Tuning a nanobody against a pyridoxamine 5'-phosphate oxidase N-terminal domain-containing protein

The starting design is a 116-residue nanobody that sits across a helical stretch of its target and the loop that follows. The target is a pyridoxamine 5'-phosphate oxidase N-terminal domain-containing protein from unclassified Candidatus Saccharibacteria. All structures here are computer models, and every effect on binding is predicted from them, not measured.

Target sequence: MEEIKAILSDNLIGTLATLNEDGSPWATPLHVFADDEALYWFSKDTHQHSLNIERDPRVAVTVWSQSGATRGAYVTGSATKLSAEETPAVLDIVVSAVGKIPPVFENTSAYRLPIGQINSSKSSENRWYFYT

Starting nanobody: QVQLQESGGGLVQAGGSLRLSCVASGRIDDNYAGVWFRQAPGKERKFVAAIQGKSILYAESVKGRFTISRDNAKNTVHLQMNSLKPEDTAVYYCHSVHEDTDDFYWGKGTQVTVSS

Residues are numbered sequentially along each chain, not by an antibody scheme. The binder's framework residues F37, F47 and W106 cover the target's helical P88, L91 and V95, and binder K63 pairs with target E85. CDR3 meets the target loop around K100 and I101, while binder A33, A50 and Q52 surround target F105. Each step changes the best design so far, called the reference, and is judged against it.

Step 1. The substitution is H to Y at position 98 in CDR3, where the histidine only grazes target P103. This is predicted to leave the binder holding the target about as tightly as before. The tyrosine also just brushes P103, so the larger ring seems to find nothing more to grip. The reference is unchanged.

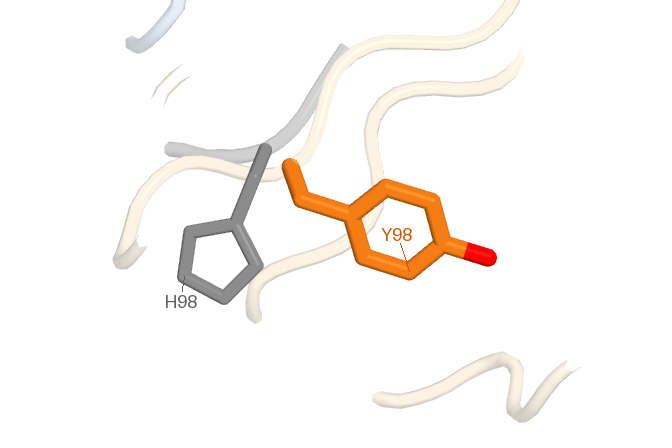
H to Y at position 98, with no target residue near enough to draw; close-ups show the old side chain in gray, the new one in orange and target residues in blue. In every panel, a dashed line is a polar contact in that particular model; the text goes by what most predictions agree on, which may be fewer bonds.

Step 2. Q to I at position 52 comes with V to F at position 97. Q52 rests on target F105 and hydrogen-bonds to its backbone, while V97 lies against target P103. The predicted interaction suffers, and neither is kept. I52 meets target V104, F97 spreads over target I101, P102 and P103, and binder E99 reaches F105. However, isoleucine cannot supply the hydrogen bond, binder A33 and A50 lose F105, and binder L57 loses target A84. The added bulk may disturb the fit around F105.

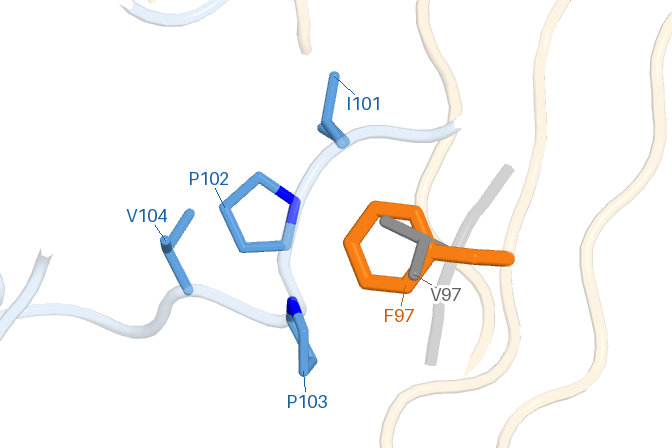
V to F at position 97, with target I101, P102, P103 and V104.

Step 3. What is modeled next is I to V at position 51 with S to E at position 55, two CDR2 sites without steady target contact. The pair appears to enhance predicted binding and becomes the reference. V51 only skims target F105, and binder A33 loses that ring, but E55 lies against it and hydrogen-bonds to the backbone of target E106. Glutamate's longer reach is a plausible explanation, though neither substitution is tested alone.

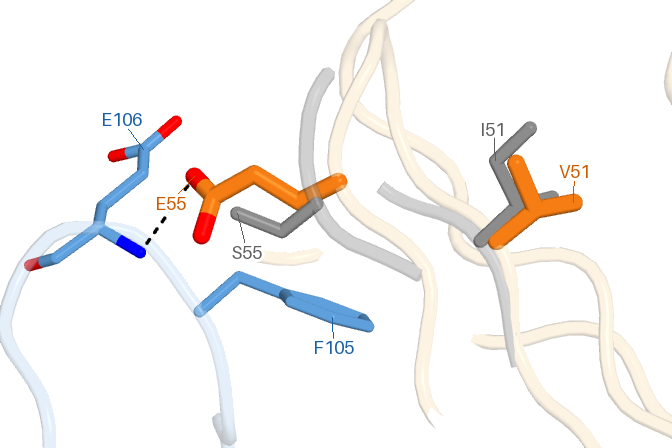
S to E at position 55 and I to V at position 51, with target F105 and E106.

Step 4. L to V at position 57 is combined with F to Y at position 104. In the reference, L57 touches target P88 and F105, and F104 leans on target K100. The variant is expected to bind far less tightly and is dropped. It has no reliable placement on the target, so new contacts cannot be read. Valine may be too short to span P88 and F105, but this step cannot separate the two substitutions.

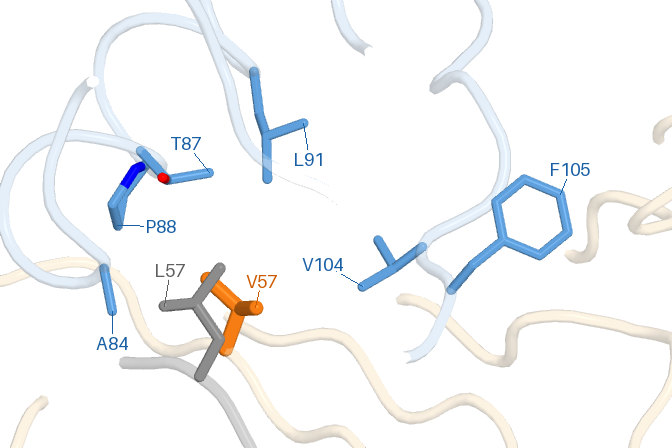
L to V at position 57, with target A84, T87, P88, L91, V104 and F105.

Step 5. H to F at position 95 replaces a CDR3 residue that nestles against target K100 and I101 and hydrogen-bonds to the I101 backbone. In the model this severely impairs binding, so H95 stays. No dependable complex emerges. Phenylalanine is still a ring but lacks histidine's nitrogens, and it likely leaves that backbone group without a partner.

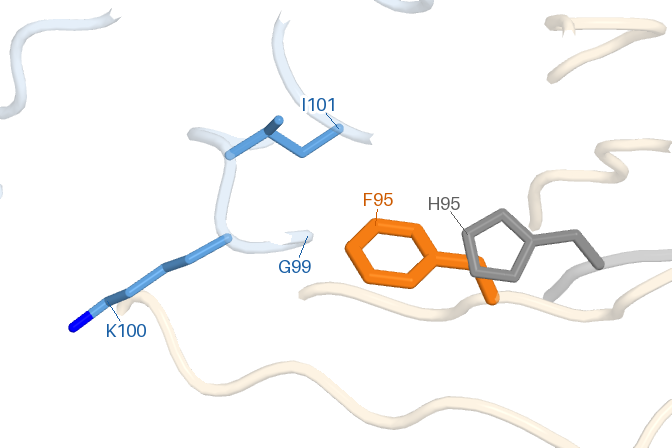
H to F at position 95, with target G99, K100 and I101.

Step 6. The substitutions are Y to V at position 58, which lightly touches target P88, and T to P at position 101, which has no consistent contact. The computed interaction suffers greatly, and both are discarded. The binder's placement becomes uncertain, and the slim original contacts do not explain why. Proline may distort CDR3, or the tyrosine may support the binder's own fold.

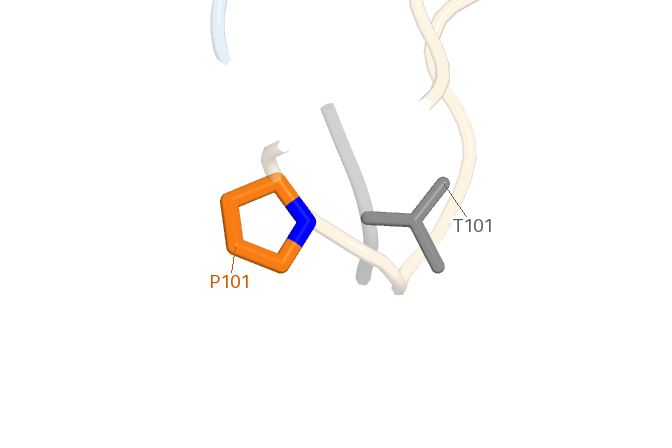
T to P at position 101, with no target residue near enough to draw.

Step 7. D to N at position 102 alters the CDR3 residue that forms a salt bridge with target K100. This is predicted to leave the binder holding on much less tightly, and D102 is retained. N102 merely brushes target K100 and P103. Farther away, binder E55 loses its hydrogen bond and binder L57 loses target F105. Asparagine has nearly the same shape as aspartate, so the missing negative charge is the likely cause.

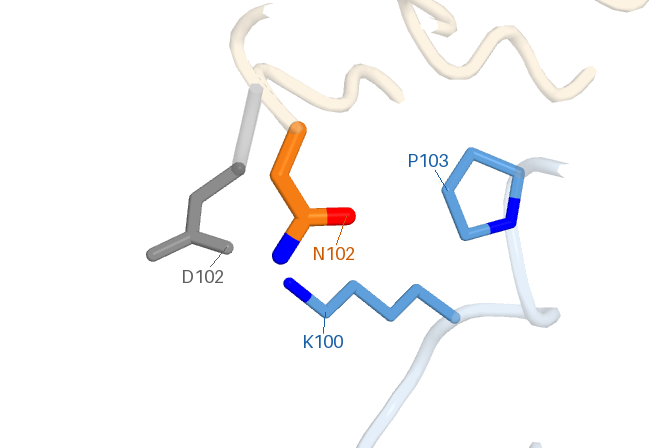
D to N at position 102, with target K100 and P103.

Step 8. A to I at position 33 in CDR1 is modeled with F to Y at position 104. A33 now has no steady contact, and F104 lies on target K100. Predicted binding improves greatly, making this the reference. I33 reaches target F105 and Y104 covers target G99 as well as K100, although binder L57 loses target P88. Isoleucine plausibly fills a nonpolar gap beside F105, but the gain belongs to the pair. Since Y104 is accepted here, the shortened residue 57 becomes the likelier problem in step 4.

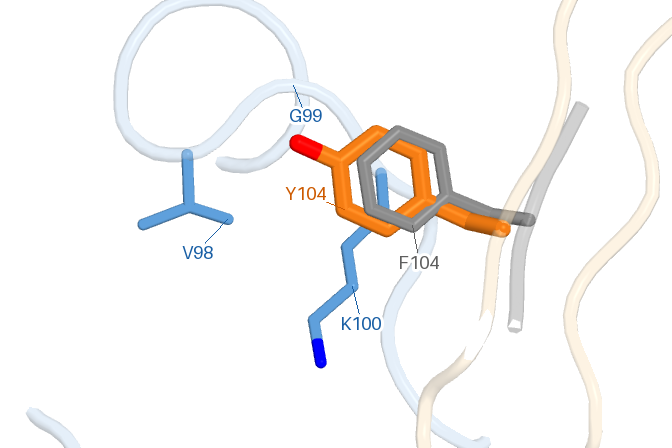
F to Y at position 104, with target V98, G99 and K100.

Step 9. E to H at position 55 accompanies H to D at position 95. The old residues hydrogen-bond to the target backbone at E106 and I101, respectively, and both also pack against that loop. The modeled interaction suffers badly, and the reference stands. No trustworthy pose is found. Both backbone anchors may be lost at once, though their shares of the damage are unknown.

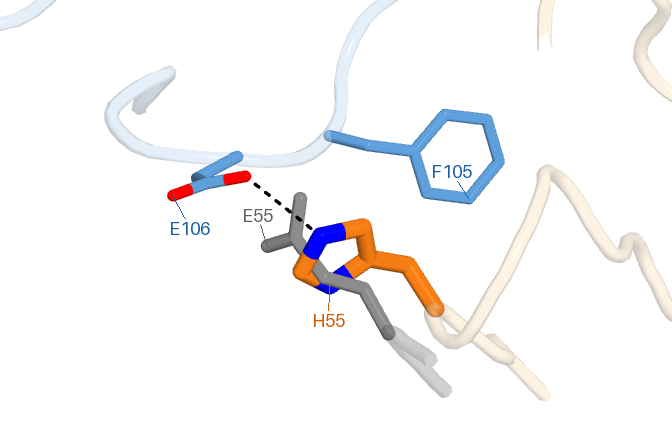
E to H at position 55, with target F105 and E106.

Step 10. Y to L at position 58 is paired with Y to M at position 104. Y58 grazes target P88, and Y104 covers target G99 and K100. The variant is predicted to bind less tightly and is set aside. L58 and M104 make the same contacts as the tyrosines, so the contacts leave the decline unexplained.

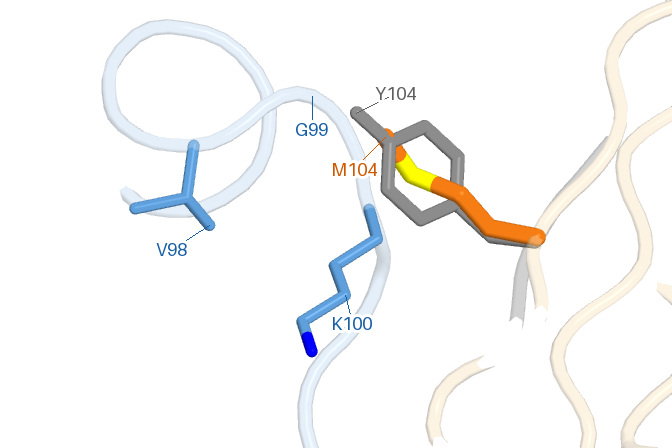
Y to M at position 104, with target V98, G99 and K100.

Step 11. What is modeled here is Y to D at position 104 alone, again replacing the ring over target G99 and K100. It appears to leave computed binding essentially unaffected, and Y104 stays. D104 keeps only K100, while binder D102 adds a backbone hydrogen bond to that lysine and binder L57 regains target A84. A negative charge near the lysine may offset the lost packing. A ring thus seems dispensable here, which casts some suspicion on position 58 in step 10.

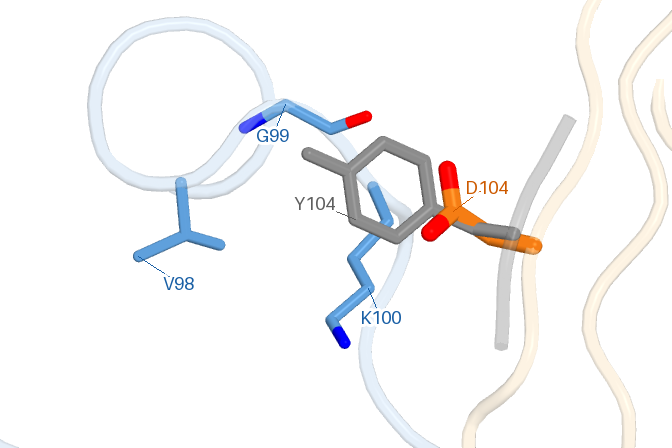
Y to D at position 104, with target V98, G99 and K100.

Step 12. A to K at position 50 changes a CDR2 residue that sits against target F105. The predicted interaction suffers heavily, and the lysine is rejected. The model cannot settle on a bound position. A long, charged side chain probably has neither room nor a partner in this nonpolar spot.

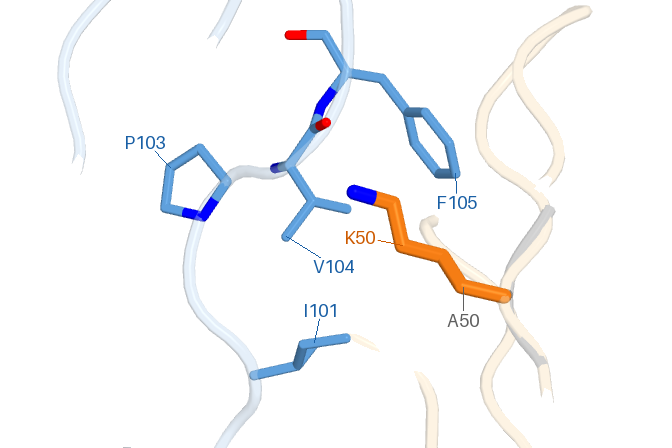
A to K at position 50, with the variant laid onto the earlier design's pose beside target I101, P103, V104 and F105.

Step 13. A to V at position 50 replaces the same alanine beside target F105. This is expected to leave the binder holding the target less tightly, so A50 remains. V50 touches both target I101 and F105, but binder E55 loses its hydrogen bond to target E106. Even modest nonpolar bulk seems to push the loop out of place, suggesting that space is the limit.

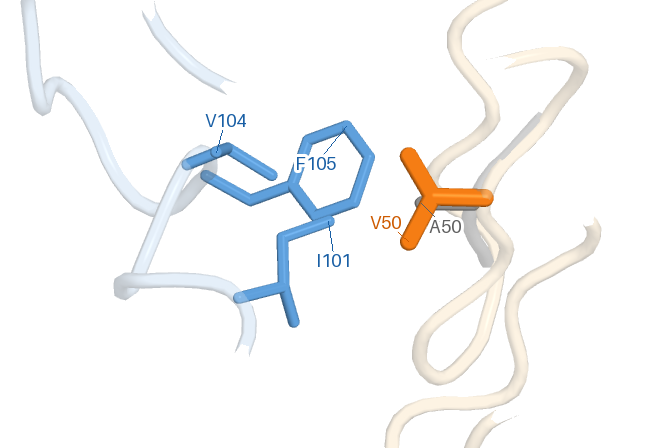
A to V at position 50, with target I101, V104 and F105.

Step 14. The substitution is A to L at position 59, where the alanine makes only glancing contact with target P88. Binding appears enhanced in the model, and this variant becomes the reference. L59 is still only a marginal neighbor of P88, while binder L57 picks up target A84. The effect may be indirect, but that same contact appears in step 11 without a net gain, so it is an incomplete explanation.

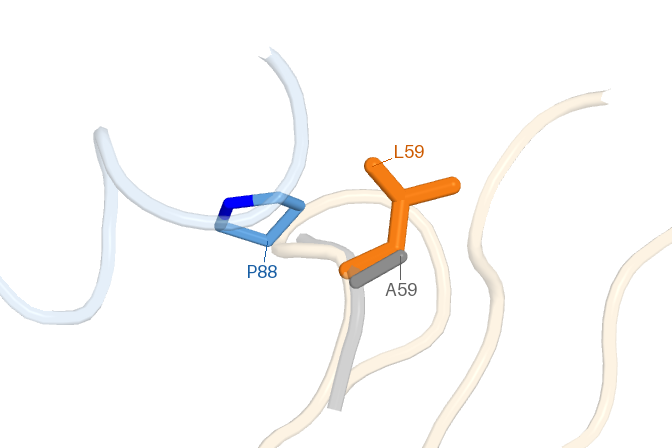
A to L at position 59, with target P88.

Step 15. D to S at position 102 comes with Y to L at position 104. D102 packs and pairs its charge with target K100, and Y104 covers target G99 and K100. The computed interaction suffers sharply, and neither is adopted. No convincing pose remains. Loss of the salt bridge would fit step 7, though the leucine may also contribute.

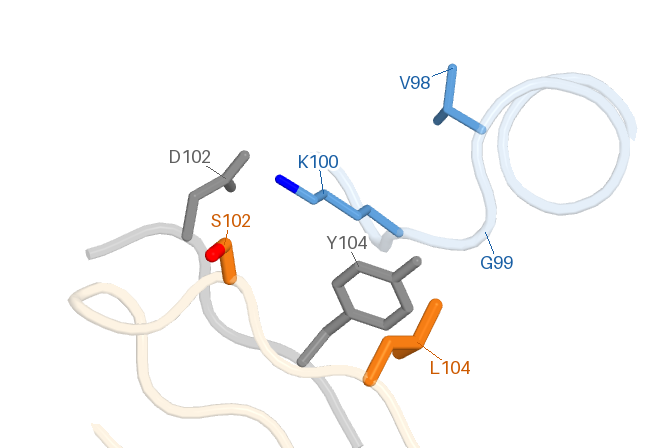
Y to L at position 104 and D to S at position 102, with target V98, G99 and K100.

The best design overall is the reference from step 14. It carries A to I at position 33, I to V at 51, S to E at 55, A to L at 59 and F to Y at 104. It is predicted to bind far better than the start, with a confidently modeled interface.

Final nanobody: QVQLQESGGGLVQAGGSLRLSCVASGRIDDNYIGVWFRQAPGKERKFVAAVQGKEILYLESVKGRFTISRDNAKNTVHLQMNSLKPEDTAVYYCHSVHEDTDDYYWGKGTQVTVSS

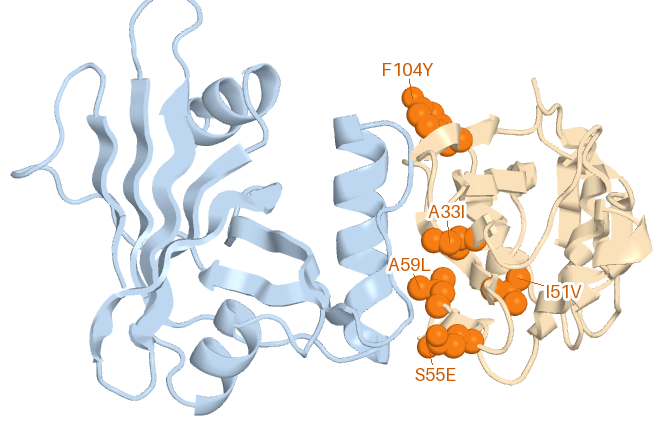
The whole final complex, with the target in pale blue, the binder in pale orange and side chains that differ from the start as orange spheres.

Against this target, the predictions favor a snug, largely nonpolar surround for target F105, formed by binder I33, A50, Q52, E55 and L57. Position 50 does best small, and E55 adds a hydrogen bond to the target backbone. At target K100 and I101, they favor a negative charge at binder position 102 and a hydrogen-bonding histidine at 95, while 104 accepts tyrosine or aspartate. Leucine is preferred to alanine at 59. The framework aromatics F37, F47 and W106 cover the target's helical surface and binder K46 pairs with target D92, though none of these is varied.

The predictions argue against neutralizing D102, replacing H95 or enlarging position 50. Less certainly, since they are tested only in pairs, they also discourage shortening L57 or replacing Y58.